# Mutating a minibinder against an Eisenbacteria RNA-binding protein

The starting design is a 65-residue minibinder that lays two helices against its target, an RNA-binding protein (possibly a single domain of it) from an Eisenbacteria bacterium.

Target sequence: MRLDLVLNHLCVFKTRSQAGKACDGGRVWVNGEAARASRPVHVGDVIRFRDSLARFEEEIEVLEVPSGPVPKSRAREMFRVLERRRIENPWDE

Starting design: SPIVEMMLRMLKRQYRFDVAMIERLRELLEEGGEGEEEIERMIDELEAEVKMLTAMAWFLKRNFQ

Backbone model:
């Protein structure tokens, strides 16, 4: 399944369009490489993405690939958060 | 510099307002309904403004603090 669809179905991005913008903007990496919206996603892939407001980056491991839309609670079971880190910004002090 | 501190506070207020607006617009997209293209365009414009405000804040912090 396409990366942009998976990111949307896992509730990482609220819409497929926003997931696609993240990919096109170079804010999504799969297994260490910048990834296009059309990249196939498989179980075990490690996806890293950056918040559009540059507040944090998150890295997740895909445990299940959704075949379609799923409830938020189900989506949370389909990936594991490996790391989340805050990006330095001028607003925190 | 009191002036730079005032400018940073003004930038932060606008930043917080813009972020809150983006969050509300994202909720509207999740709910669905009319105007999704327009809402996405509004989000794009606000995100661009947030980037500009962030760059301005970094400029002030790095050059005048």
């Amino acid at each position: 399944m396409r990366l942009d669809l998976v990111l949307n179905h896992l509730c990482v991005f609220k819409t497929r369009s926003q997931a696609g913008k993240a990919c096109d903007g170079g804010r999504v990496w799969v297994n260490g490489e910048a990834a296009r919206a059309s990249r196939p996603v498989h179980v075990g892939d490690v996806i890293r993405f950056r918040d559009s407001l540059a507040r944090f980056e998150e890295e997740i491991e895909v445990l299940e690939v959704p075949s379609g839309p799923v409830p938020k609670s189900r989506a949370r079971e389909m990936f594991r958060v490996l790391e989340r880190r805050r990006i330095e910004n001028p607003w925190d002090e | 510099s009191p002036i730079v501190e005032m400018m940073l506070r003004m930038l932060k207020r606008q930043y917080r307002f813009d972020v809150a607006m983006i969050e509300r617009l994202r909720e509207l997209l999740e709910e669905g309904g009319e105007g999704e293209e327009e809402i996405e365009r509004m989000i794009d414009e606000l995100e661009a403004e947030v980037k500009m405000l962030t760059a301005m804040a970094w400029f002030l912090k790095r050059n005048f603090q």

All structures and outcomes here are computed, with binding judged from predicted complexes rather than measured.

Binder residues Leu11, Lys12, Tyr15, Leu53, Thr54, Ala57, Trp58 and Lys61 gather around the target's Glu88–Trp91 loop. The binder's Val19, Ile22 and Val50 meet the target's Leu53, while acidic binder residues pair with the target's Lys14, Lys21, Arg55 and Lys72. Each mutant is compared with the parent, meaning the best design so far.

## W58K

Q: What does W58K do to binding?

A: It impairs predicted binding. In helix 2, the binder's Trp58 lies across target Glu88, Asn89 and Pro90, whereas lysine reaches only Pro90. Binder Thr54 gains packing against target Trp91, but a slender chain probably cannot replace the broad ring's coverage of this loop.

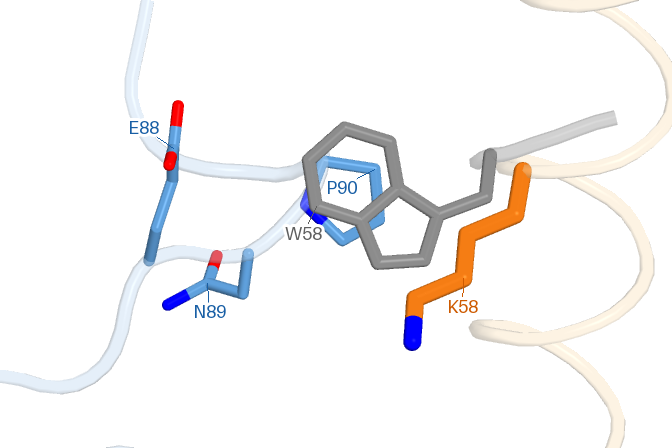
W58K beside target Glu88, Asn89 and Pro90, with the old side chain gray, the new one orange and target residues blue. Dashes in these pictures mark polar contacts in a single prediction; the discussion ignores those that don't recur across predictions.

## E47D

Q: How does predicted affinity change with E47D?

A: It falls. The binder's Glu47, in helix 2, hydrogen-bonds to target Ser52, while aspartate only grazes target Ser52 and Leu53. The charge is the same, so the likely problem is shorter reach. New contacts between binder Glu40 and target Thr15 do not compensate.

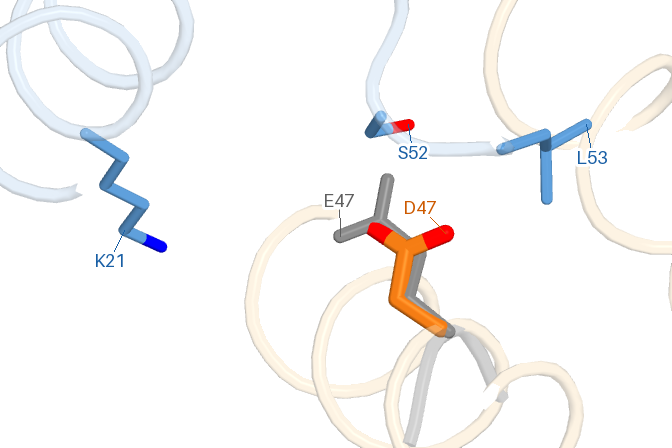
E47D with target Lys21, Ser52 and Leu53.

## D44N

Q: Is the D44N mutant at least as good as the parent?

A: Yes, it roughly matches it in predicted binding. The helix 2 salt bridge to target Lys21 becomes a hydrogen bond, suggesting that a neutral polar partner suffices. Binder Glu40 and Thr54 also add contacts with target Thr15 and Trp91, respectively. The parent stays.

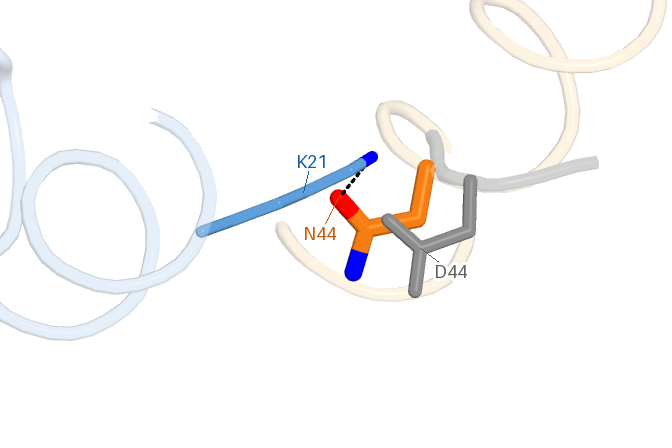
D44N with target Lys21.

## E30Q

Q: Does the E30Q mutant gain or lose affinity?

A: Neither; predicted affinity is about the same. Glutamine in helix 1 gives up salt bridges to target Lys14 and Lys72 but still rests against Lys14. Those charge pairs may add little, as is common where water competes for them. The mutation is not kept.

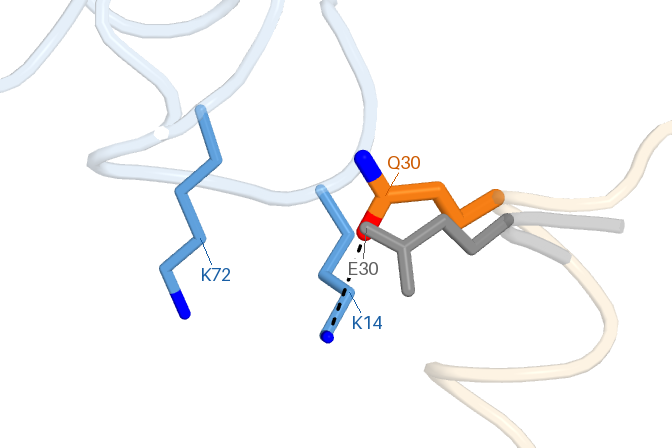
E30Q with target Lys14 and Lys72.

## R26L

Q: What effect does R26L have on binding?

A: It enhances predicted binding. The binder's Arg26, in helix 1, leans on target Lys14 and hydrogen-bonds to Ser52, but sits near the similarly positive Arg55. Leucine gives up the hydrogen bond and nestles against target Lys14 and Gln18. Binder Glu40 gains a hydrogen bond to target Gln18, and binder Glu47 a salt bridge to target Lys21.

Relief of repulsion and better nonpolar packing plausibly both help. This mutant becomes the parent.

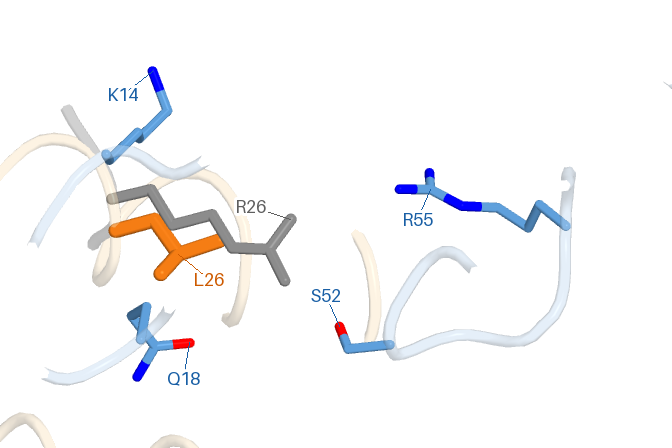
R26L with target Lys14, Gln18, Ser52 and Arg55.

## L29A

Q: What happens to predicted affinity with L29A?

A: It rises. The binder's Leu29, in helix 1, presses against target Thr15, which alanine scarcely reaches. Binder Glu40 trades its hydrogen bond to target Ser17 for one to Thr15. The smaller side chain may let this region settle more comfortably. L29A joins R26L in the parent.

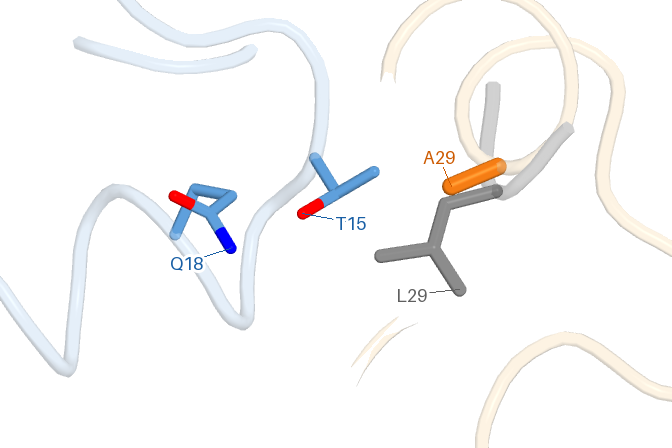
L29A with target Thr15 and Gln18.

## Y15R

Q: Does the Y15R mutant measure up to the parent?

A: Yes, it is predicted to bind about equally well. Arginine in helix 1 lies against target Trp91 as tyrosine does, although binder Thr54 loses its hydrogen bond to that residue. Arginine's long chain and flat tip can suit an aromatic neighbor. The parent keeps tyrosine.

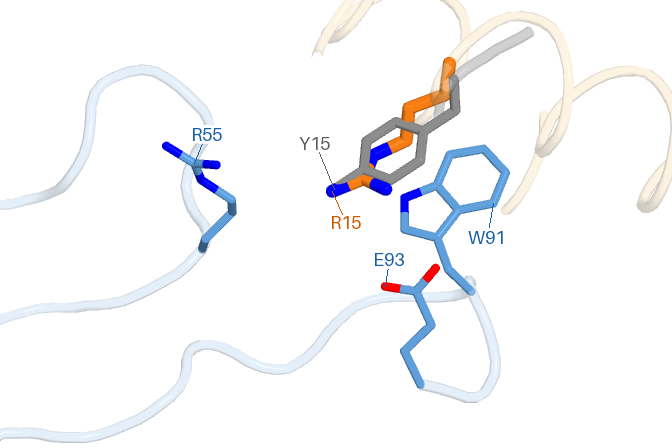
Y15R with target Arg55, Trp91 and Glu93.

## I43M

Q: Is affinity gained or lost with I43M?

A: Much of the predicted affinity is lost, and the mutant cannot be placed reliably on the target. The binder's Ile43, in helix 2, only brushes target Gln18 and Lys21, so its contacts do not explain this. Methionine might crowd the interface or alter the binder's own packing.

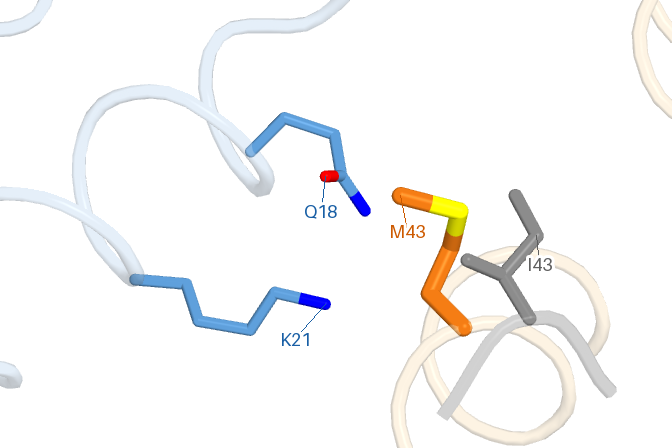
I43M overlaid on the parent's pose, with target Gln18 and Lys21.

## Y15F

Q: How does Y15F affect binding?

A: It severely impairs predicted binding, leaving no dependable model of the complex. Phenylalanine lacks only the hydroxyl of the binder's Tyr15, and packing against target Trp91 does not explain why that matters. Since arginine is tolerated, the position may need a polar tip.

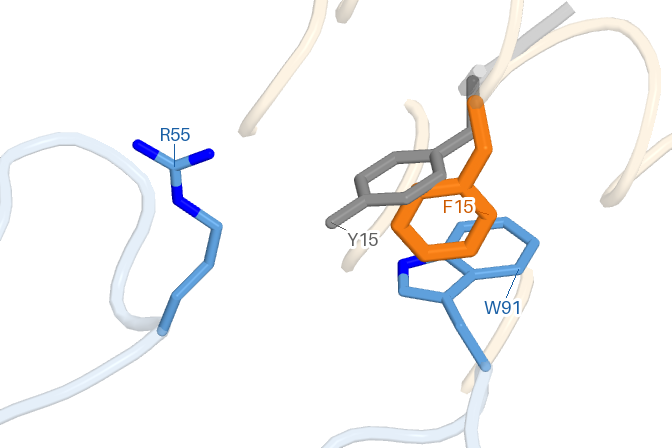
Y15F overlaid on the parent's pose, with target Arg55 and Trp91.

## G35D

Q: Which way does predicted affinity move with G35D?

A: It holds steady. Neither glycine nor aspartate at this helix 2 position has a lasting contact with the target, which probably explains the indifference. The parent is unchanged.

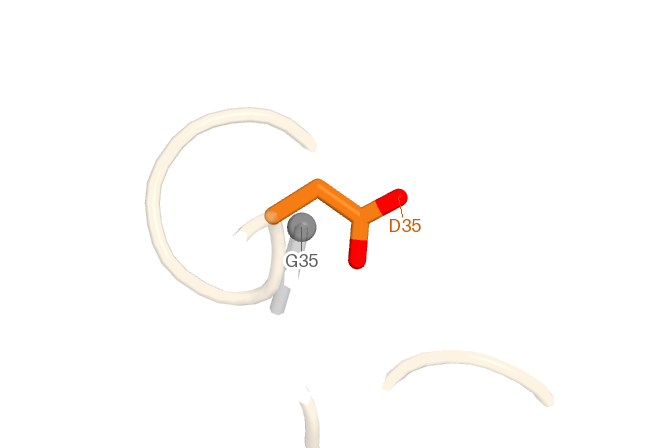
G35D, with no target residue near enough to be drawn.

## E30K, E47D and V50A

Q: Does the mutant combining E30K, E47D and V50A bind at least as well as the parent?

A: No, it is predicted to fall far short, and its position on the target is uncertain. In the parent, binder Glu30 forms a salt bridge with target Lys14, binder Glu47 engages target Lys21, Ser52 and Leu53, and binder Val50 also touches that leucine.

E30K could set like charges together, E47D was unfavorable alone in the starting design, and V50A removes nonpolar bulk. The blame cannot be assigned to any one mutation.

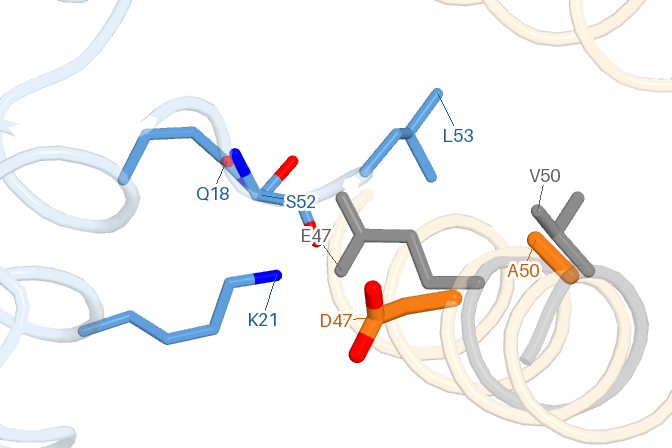
E47D and V50A overlaid on the parent's pose, with target Gln18, Lys21, Ser52 and Leu53.

## L26Q

Q: Does the L26Q mutant gain or lose affinity?

A: It loses predicted affinity. Glutamine makes only glancing contact with target Lys14 and Gln18, where leucine fits closely, and binder Glu30 loses its salt bridge to Lys14. Leucine thus outperforms both arginine and glutamine, suggesting that nonpolar packing matters beyond simply removing a positive charge.

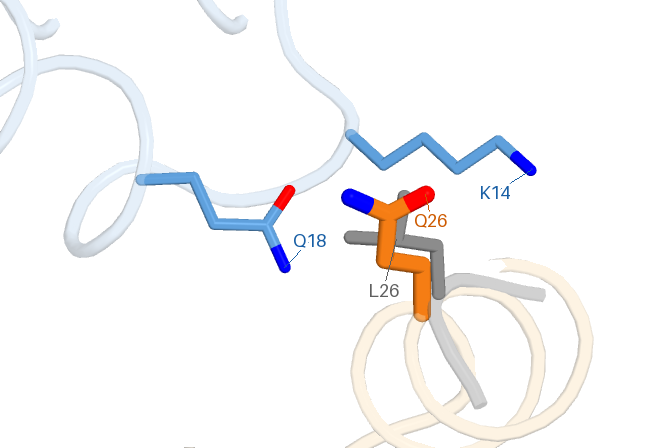
L26Q with target Lys14 and Gln18.

## D44T

Q: What does D44T do to binding?

A: It leaves predicted binding essentially unchanged. Like asparagine, threonine replaces the salt bridge to target Lys21 with a hydrogen bond, again suggesting that the charge is optional. The parent retains aspartate.

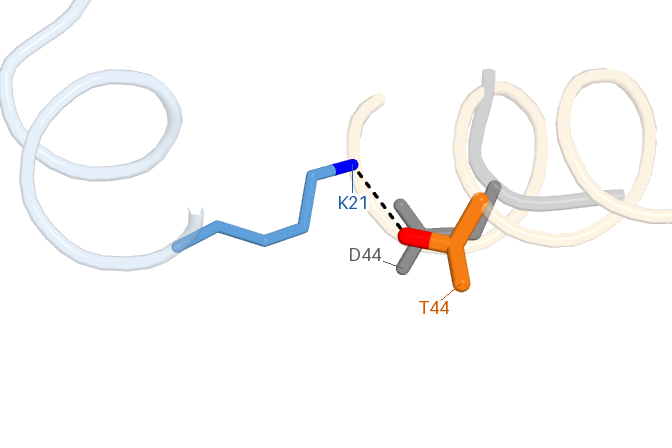
D44T with target Lys21.

## I22V

Q: How does predicted affinity respond to I22V?

A: It stays about level. Valine in helix 1 is one carbon smaller but still meets the target's Leu53, apparently well enough. Binder Thr54 loses its hydrogen bond to target Trp91 without evident cost. The mutation is not carried forward.

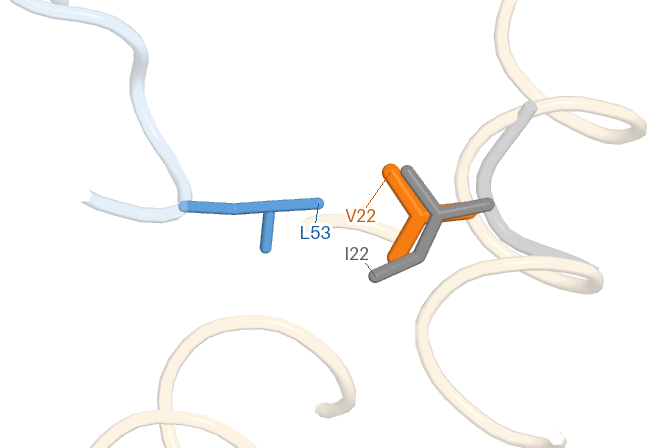
I22V with target Leu53.

## E23D

Q: Is the E23D mutant as good as the parent?

A: Yes, their predicted binding is comparable. The binder's Glu23, in helix 1, forms a salt bridge with target Arg55, while the shorter aspartate holds no consistent contact. That bridge therefore seems dispensable. The parent stays.

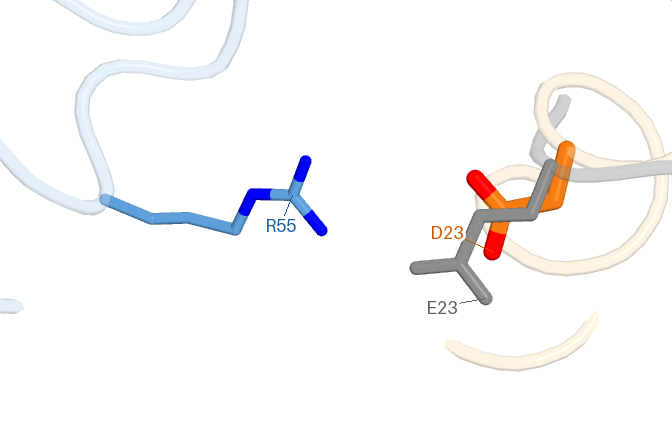
E23D with target Arg55.

## E27D, G35D and V50A

Q: Does the mutant carrying E27D, G35D and V50A gain or lose affinity?

A: It gains predicted affinity. In helix 1, binder Asp27 forms a salt bridge with target Lys14, which Glu27 hardly reaches. In helix 2, Asp35 stays clear of the target, and Ala50 keeps valine's contact with target Leu53. Binder Val19 and Ile22 lose contact with that leucine, as does binder Leu26 with target Lys14.

The new bridge or a closer fit around alanine could help. G35D alone was neutral, but neither of the other mutations is isolated, so the credit belongs to the combination. All three are kept.

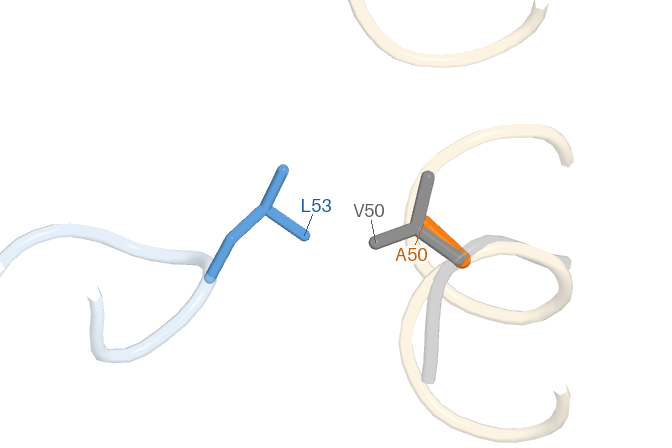
V50A with target Leu53.

## The resulting design

The best design overall carries R26L, E27D, L29A, G35D and V50A. Its interface is modelled confidently, and it is predicted to bind far better than the starting design.

Final design: SPIVEMMLRMLKRQYRFDVAMIERLLDLAEEGGEDEEEIERMIDELEAEAKMLTAMAWFLKRNFQ

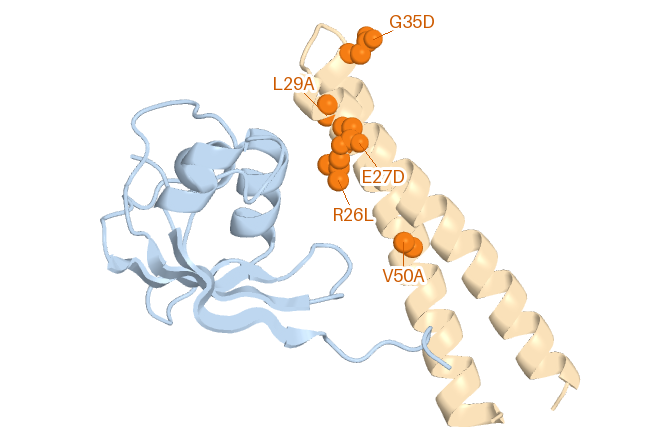
The whole final complex, with the target pale blue, the binder pale orange and side chains that differ from the start as orange spheres.

## What this target wants from a binder

The predictions favor broad coverage of the target's Glu88–Trp91 loop. Binder Leu11, Lys12, Tyr15, Leu53, Thr54 and Ala57 surround target Trp91, while binder Trp58 and Lys61 cover target Pro90. Position 58 does better with a large ring than with lysine, and position 15 accepts the polar-tipped tyrosine or arginine.

Around target Lys14, Thr15 and Gln18, they favor nonpolar leucine at binder position 26 and small alanine at 29, with Glu40 supplying hydrogen bonds. Binder position 47 prefers glutamate, long enough to reach target Lys21 and Ser52. Asp27 and Ala50 are supported only as part of a combination.

Individual salt bridges appear less important: binder positions 23, 30 and 44 can each give theirs up, and position 44 accepts neutral polar partners for target Lys21. The predictions argue against arginine or glutamine at binder position 26, aspartate at 47, lysine at 58, and especially phenylalanine at 15, methionine at 43, and the combination of E30K, E47D and V50A.